# Reading a Nanobody Interface on an Archaeal Monooxygenase

The surface this nanobody covers combines strands bearing greasy side chains, a helical flank and a loop carrying arginine and proline. It belongs to an archaeal antibiotic biosynthesis monooxygenase. Every complex here is a computed model, and every binding outcome is a prediction drawn from it.

Target: MTITLIATMSIREGMMEDAKKALKEGVPKVLANEPGLLEYSPHTVGGKGNENLIIFYEIYKDQEAQKIHGENQRKFDFMHTFGRYVDRNVPVDFKFCSKIL

Starting nanobody: QVQLQESGGGLVQAGGSLRLSCAASGRTSSINYMGWFRQAPGKEREFVAAVDTGFGWTYNADSVKGRFTISRDNAKNTVSLQMNSLKPEDTAVYYCAAGTSSGLSSDDYAYWGQGTQVTVSS

Modelled complex:
Amino acid sequence: MTITLIATMSIREGMMEDAKKALKEGVPKVLANEPGLLEYSPHTVGGKGNENLIIFYEIYKDQEAQKIHGENQRKFDFMHTFGRYVDRNVPVDFKFCSKIL
Amino acid sequence: QVQLQESGGGLVQAGGSLRLSCAASGRTSSINYMGWFRQAPGKEREFVAAVDTGFGWTYNADSVKGRFTISRDNAKNTVSLQMNSLKPEDTAVYYCAAGTSSGLSSDDYAYWGQGTQVTVSS
């Protein structure tokens, strides 16, 4: 059974372009290295007041794929470099989701 | 169901250090945050520190920044709170907490330990 996760984070003021650059370089490498990660796509958020938000839409094949992604995320420099642009004073919002259809 | 077990509380003199530990067991796969809250007599429970289980990023209350460090050991289900430069106002019951929500409010945490007393004497 697949696992759907939506993660929302705030980017530090003035750092959104740097964050986007890091994501453009890093996300394809994560996808290429993790066949069980079915969806891994960062998005900007429209609307006034949302200028510094990034939402990751993530779908894992199963719990093993989710575990592998977590281990890789902590091991690889991508999250270290991208993480520099995240406002660490705002906790990441994690929501596990279930499809209705 | 998640069970949390604190350890490491005790009596320490002002300026001293203490390390708290919390072990989580049970269905831990959907836990996104583990952290510490404290409650002094006659006061509301307040946030101390948390670590997210995704990135391993840490969050500290302003009152303890620079003095307390939360960490997760190599086993993902255990967190510790290193408390340095302790002050008498740090005296409280310290609770380990775990949750699936992103907040730093006690309302964002579904699972709680029984608490461990920390007493800081002058």

Residues are numbered sequentially along each chain, without antibody conventions. Each design changes the incumbent, the best nanobody so far, and is compared with it.

## 1. Tyr33→Asn

Q: Would Tyr33→Asn, in CDR1, hurt how this binder sticks?

A: Yes, it's predicted to hurt. Tyrosine lies against the target's Pro91 and Phe94 and hydrogen-bonds to its Val92 backbone. Asparagine is probably too short for both jobs, and the model cannot place the binder reliably.

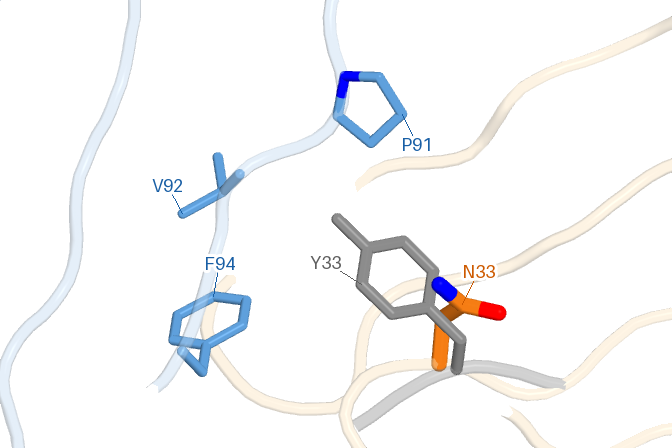
Tyr33→Asn beside target Pro91, Val92 and Phe94, with the old side chain gray, the new orange and the target blue. Each close-up shows one of several predicted models, with close polar atoms joined by dashes; the description keeps to bonds found in a majority of the models.

## 2. Leu104→Phe

Q: Is Leu104→Phe, in CDR3, deleterious to binding?

A: No, it is predicted to be advantageous. Leucine touches only target Pro91, while phenylalanine also reaches Asn89, suggesting that a broad ring covers this loop better. Several CDR2 contacts shift too. This becomes the incumbent.

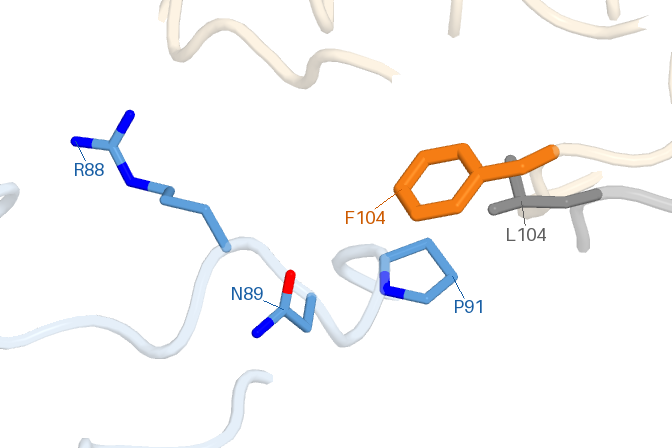
Leu104→Phe with target Arg88, Asn89 and Pro91.

## 3. Tyr33→Asp

Q: What is the expected binding outcome of Tyr33→Asp?

A: Probably greatly diminished binding. No dependable pose emerges. Aspartate has no ring for target Phe94 and, normally charged, cannot donate a hydrogen bond to the Val92 backbone.

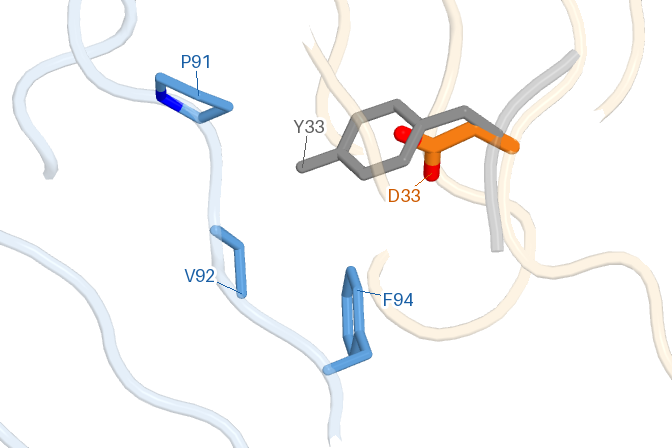
Tyr33→Asp laid onto the earlier design's pose, with target Pro91, Val92 and Phe94.

## 4. Asp52→Asn/Tyr59→Trp

Q: What's the binding outcome of Asp52→Asn/Tyr59→Trp, both in CDR2?

A: A large predicted reduction. In the incumbent, Asp52 rests on target Phe94 and Tyr59 on target Arg88. The variant has no trustworthy pose, so we cannot separate the lost charge from the added bulk.

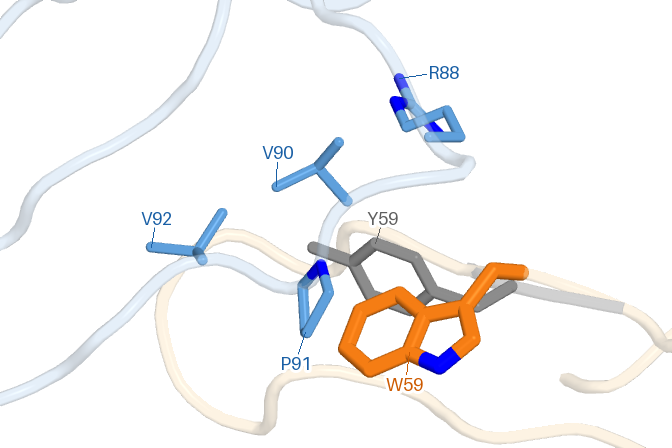
Tyr59→Trp laid onto the earlier design's pose, with target Arg88, Val90, Pro91 and Val92.

## 5. Tyr59→Val

Q: Would Tyr59→Val hurt binding?

A: Yes, it's predicted to hurt badly. Tyrosine offers target Arg88 a flat face, a common partner for arginine. Short, branched valine presumably cannot substitute, and the binder's placement becomes uncertain.

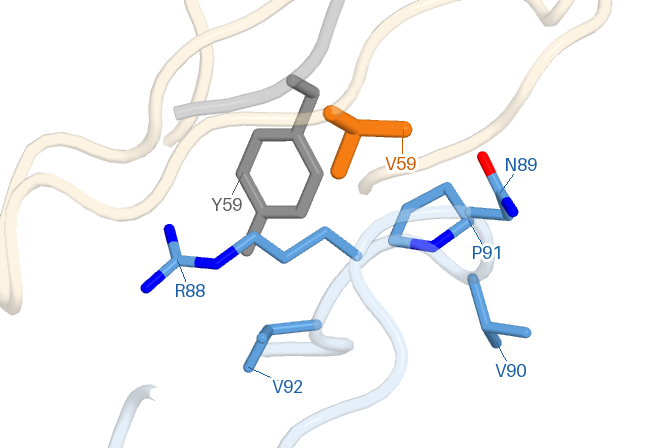
Tyr59→Val beside the target loop from Arg88 to Val92.

## 6. Phe55→Tyr

Q: Is Phe55→Tyr, in CDR2, deleterious?

A: No, the prediction is favorable. The ring keeps its greasy target neighbors Ala7, Met9, Met79, Val92 and Phe94, trades Phe56 for Gln73, and now hydrogen-bonds to target Glu58. The hydroxyl appears to satisfy a polar group within an oily pocket. Tyr55 is carried forward.

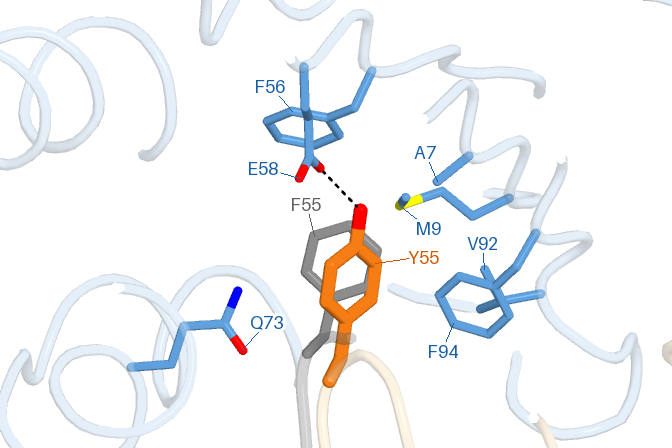
Phe55→Tyr among target residues including Ala7, Met9, Glu58 and Phe94.

## 7. Gly56→Asp

Q: What is the expected outcome of Gly56→Asp, in CDR2?

A: Probably improved binding. Glycine makes no lasting contact, whereas aspartate forms a salt bridge with target Arg74. The negative charge may be especially welcome because the binder's own Arg72 now sits near that arginine. Asp56 joins the incumbent.

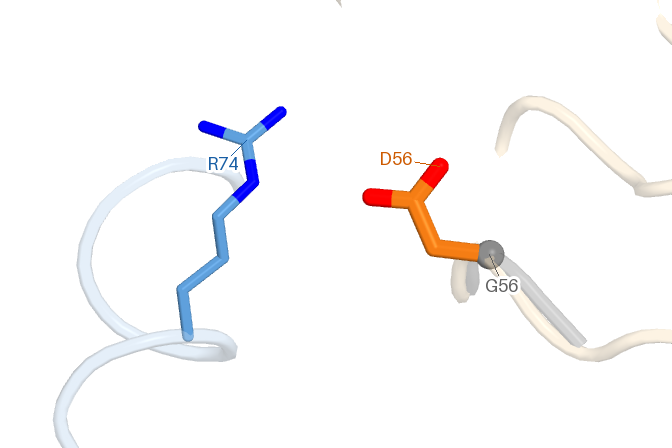
Gly56→Asp with target Arg74.

## 8. Tyr59→Val/Ser102→Asn

Q: What's the binding outcome of Tyr59→Val/Ser102→Asn?

A: A steep predicted reduction, with no reliable pose. Tyr59 normally leans on target Arg88, while Ser102, in CDR3, hydrogen-bonds to the target backbone at Val92 and Phe94. Valine was already damaging alone, so we cannot judge asparagine.

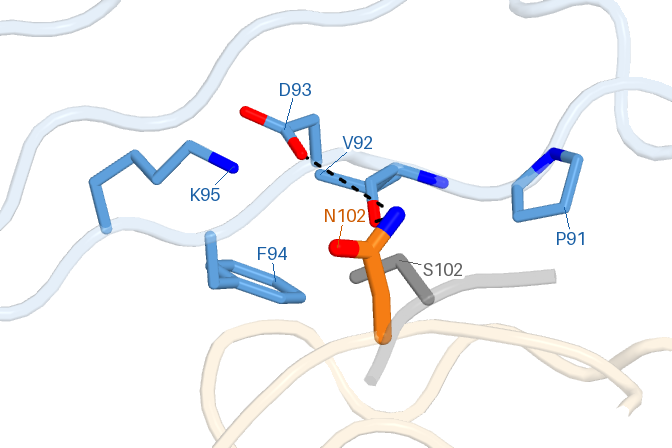
Ser102→Asn beside target Pro91 through Lys95.

## 9. Tyr33→Asp

Q: Would Tyr33→Asp hurt the present incumbent?

A: Yes, severely, the model says. Again no convincing pose forms. The gains in CDR2 apparently cannot replace tyrosine's hold on target Phe94 and the Val92 backbone.

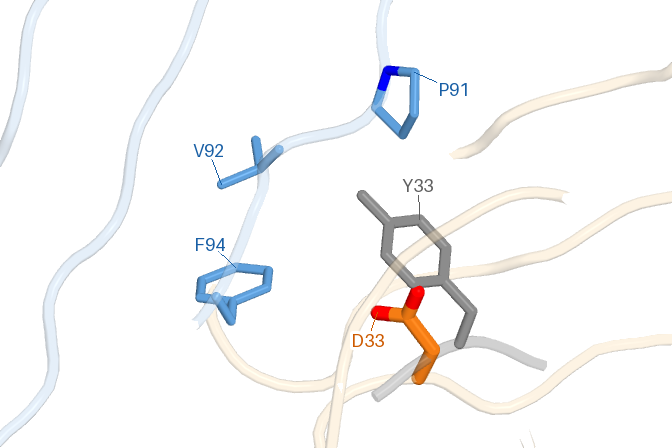
Tyr33→Asp with target Pro91, Val92 and Phe94.

## 10. Tyr55→Met

Q: Is Tyr55→Met deleterious?

A: Yes, strongly so in the prediction. Methionine touches target Gln73, Val92 and Phe94 but loses Ala7, Met9, Met79 and the Glu58 hydrogen bond. Several hydrogen bonds elsewhere vanish too. Greasiness seems insufficient without a ring to fill the pocket.

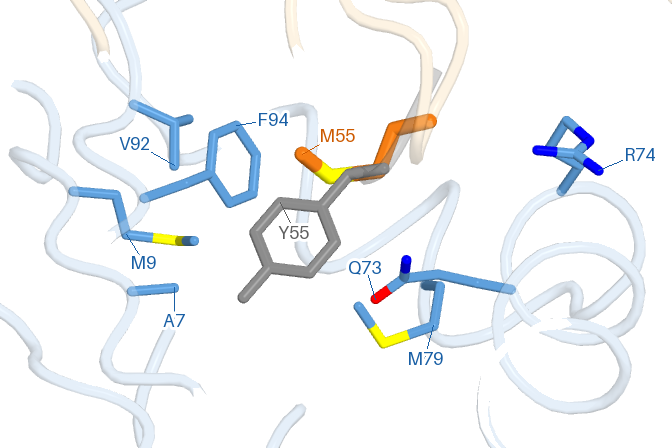
Tyr55→Met among target residues including Ala7, Met9, Gln73 and Phe94.

## 11. Phe104→Leu

Q: What is the expected outcome of Phe104→Leu?

A: Probably much weaker binding. Phenylalanine now spans target Asn89, Val90 and Pro91, and leucine retains only Pro91. Despite some new contacts elsewhere, binder Tyr55 and Trp57 lose target Met79 and Phe82, respectively, so the ring may help seat the whole binder.

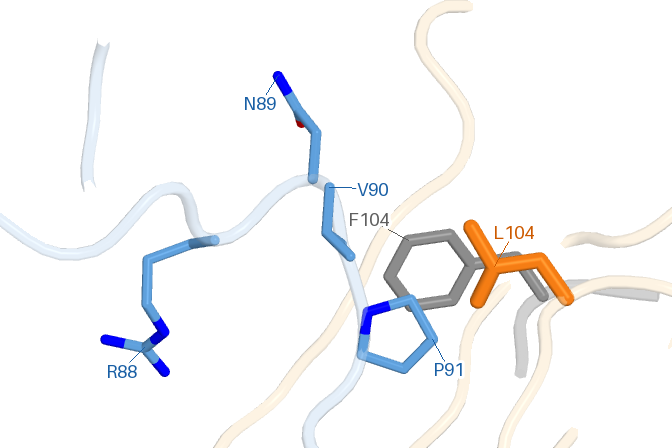
Phe104→Leu with target Arg88 through Pro91.

## 12. Tyr59→Trp

Q: What's the binding outcome of Tyr59→Trp alone?

A: A large predicted reduction, with no credible pose. Tryptophan is aromatic but may be too bulky for tyrosine's place against target Arg88. This change could by itself account for design 4.

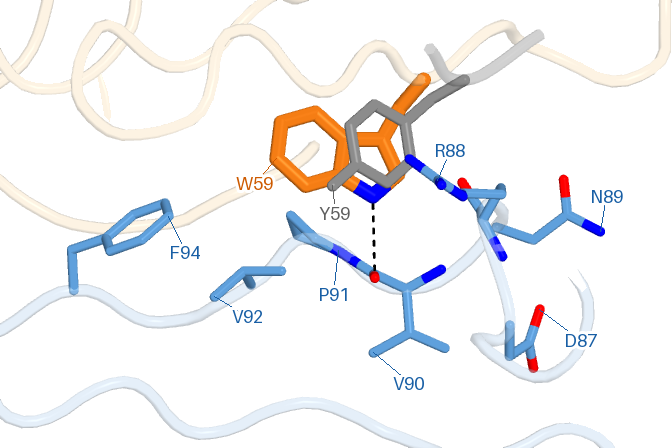
Tyr59→Trp beside target Asp87 through Val92, and Phe94.

## 13. Gly54→Ile/Thr58→Ser

Q: Would Gly54→Ile/Thr58→Ser, both in CDR2, hurt binding?

A: No, it should help, according to the model. Ile54 keeps its backbone hydrogen bond to target Gln73 and adds hydrophobic contact with Phe94 and Phe96. Ser58 preserves a backbone bond to target Arg88. The new packing is a plausible cause, though neither change is tested alone. Both are kept.

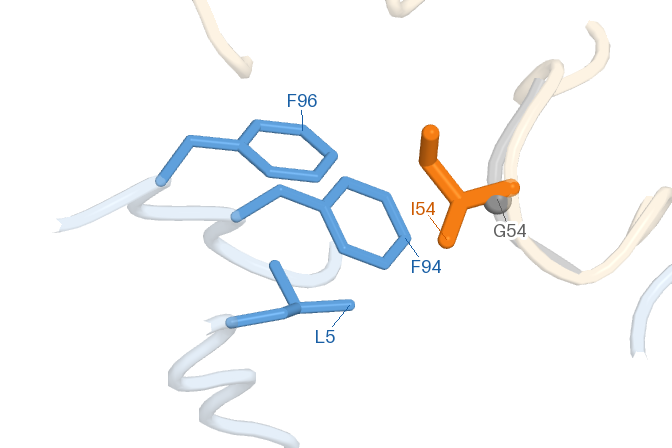
Gly54→Ile with target Leu5, Phe94 and Phe96.

## 14. Tyr59→Phe

Q: Is Tyr59→Phe deleterious?

A: Yes, it is predicted to be very deleterious. The ring leaves target Arg88 and Val92 for Pro91, and binder Ser58 loses its bond to Arg88. The hydroxyl seems to matter, though the contacts show no hydrogen bond from it to the target that would explain why.

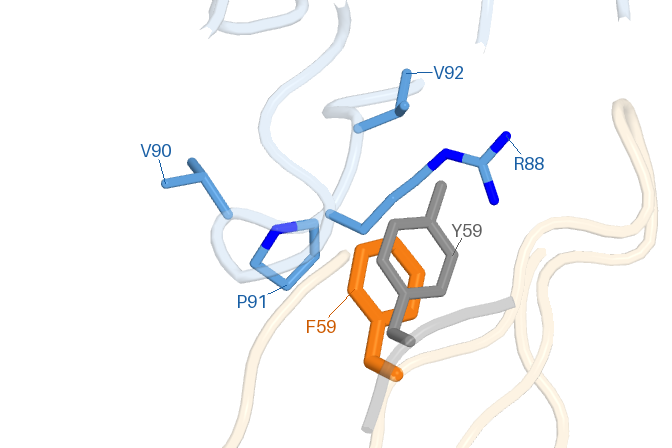
Tyr59→Phe with target Arg88, Val90, Pro91 and Val92.

## 15. Ser29→Phe

Q: What is the expected outcome of Ser29→Phe, in CDR1?

A: Probably diminished binding. Neither side chain touches the target consistently. Binder Tyr59 loses contact with target Val92, but the contacts offer no direct explanation.

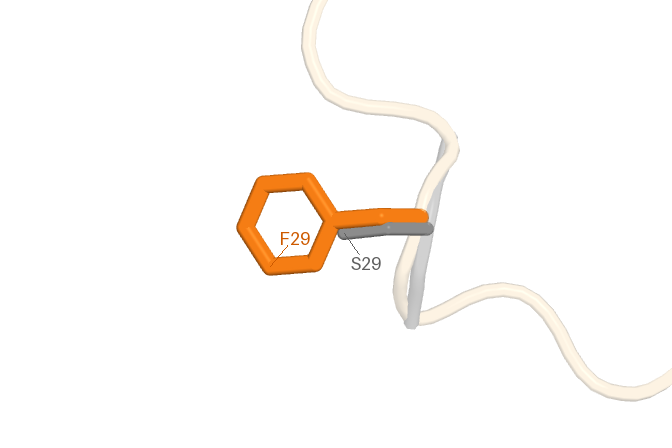
Ser29→Phe, with no target residue close enough to draw.

## 16. Asp52→Tyr/Tyr59→Trp

Q: What's the binding outcome of Asp52→Tyr/Tyr59→Trp?

A: A sharp predicted reduction, and no settled pose. The original residues touch target Phe94 (Asp52) and Arg88 and Val92 (Tyr59). Both replacements add bulk, but Trp59 is harmful alone, so Tyr52's effect remains unknown.

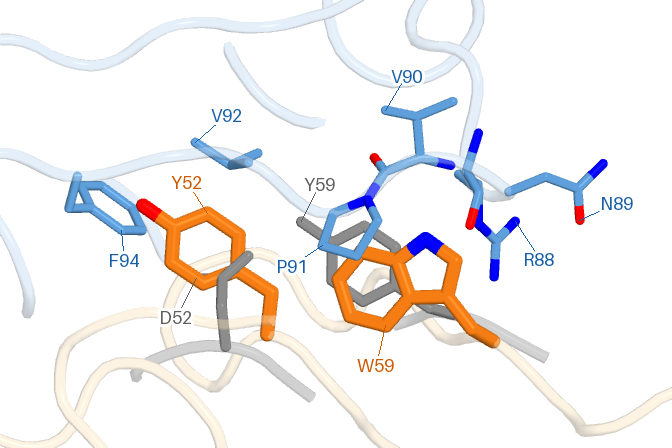
Asp52→Tyr/Tyr59→Trp with target Arg88 through Val92, and Phe94.

## 17. Asn32→Leu/Ser58→Ala

Q: Would Asn32→Leu/Ser58→Ala hurt binding?

A: No, it's expected to help. In CDR1, polar Asn32 only grazes target Phe94 and Phe96, while leucine settles against both, a natural match for their rings. Ala58 keeps the backbone bond to target Arg88. The pair enters the incumbent, and we cannot divide the credit.

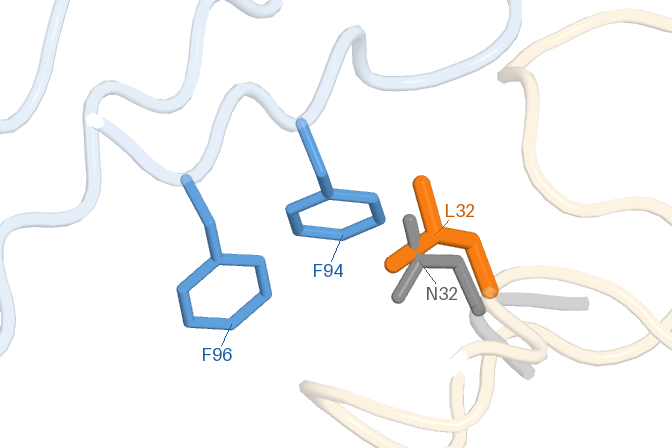
Asn32→Leu with target Phe94 and Phe96.

## 18. Ala58→Pro

Q: Is Ala58→Pro deleterious?

A: No, it is predicted to be about neutral. The bond to target Arg88 survives, as with threonine, serine and alanine, probably because it comes from the backbone. The incumbent keeps alanine.

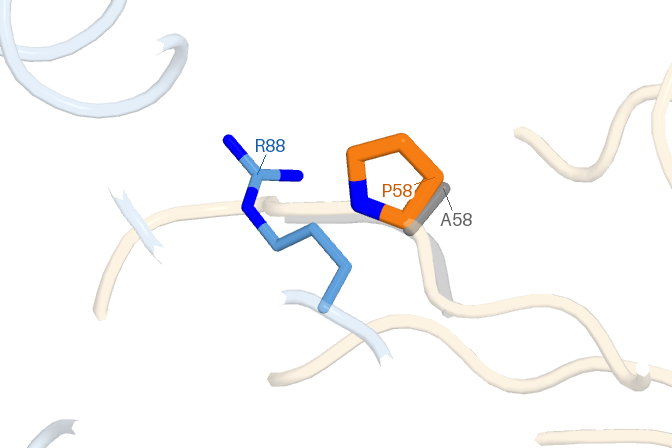
Ala58→Pro with target Arg88.

## 19. Ile54→Asp/Phe104→Tyr

Q: What is the expected outcome of Ile54→Asp/Phe104→Tyr?

A: Probably far weaker binding, with no dependable pose. Aspartate would put a charge where isoleucine meets target Phe94 and Phe96. Tyrosine would add a hydroxyl to the ring covering target Asn89 through Pro91. Either could be responsible.

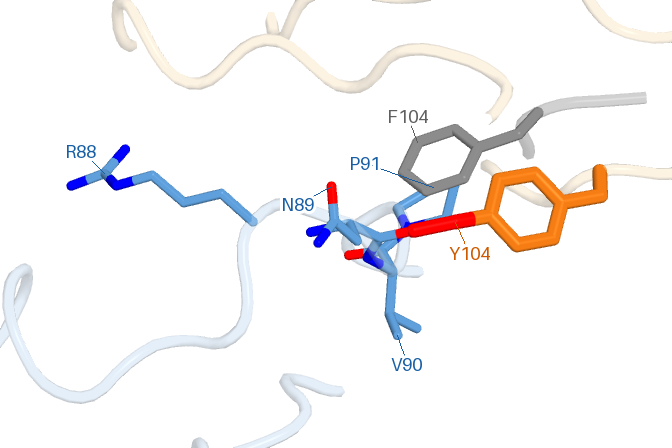
Phe104→Tyr with target Arg88 through Pro91.

## What this target wants

Design 17 is the best overall, with a confidently modelled interface and much better predicted binding than the start. It carries Asn32→Leu/Gly54→Ile/Phe55→Tyr/Gly56→Asp/Thr58→Ala/Leu104→Phe.

Final nanobody: QVQLQESGGGLVQAGGSLRLSCAASGRTSSILYMGWFRQAPGKEREFVAAVDTIYDWAYNADSVKGRFTISRDNAKNTVSLQMNSLKPEDTAVYYCAAGTSSGFSSDDYAYWGQGTQVTVSS

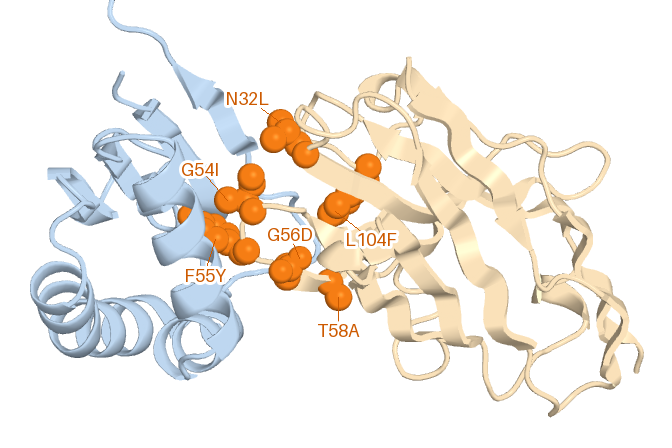
The final complex, with the target pale blue, the binder pale orange and side chains that differ from the start as orange spheres.

The predictions favor specific aromatic residues at four binder positions. Tyr33 joins target Phe94 and the Val92 backbone, Tyr55 fills the pocket and bonds to target Glu58, Tyr59 lies against target Arg88, and Phe104 covers the target's Asn89 to Pro91. Binder Trp57 also packs widely, from target Met9 and Met79 to Val92, though it is never varied.

Around these, the predictions favor an acid at binder position 56 for target Arg74 and, on evidence from paired changes, aliphatic side chains at 32 and 54 over target Phe94 and Phe96. Position 58 works through its backbone and accepts several small residues. Binder Asp52 and Ser102 make contacts but are never tested alone.

They disfavor short polar residues at 33, methionine at 55, leucine at 104, phenylalanine at 29, and every replacement tried for Tyr59, even another aromatic ring.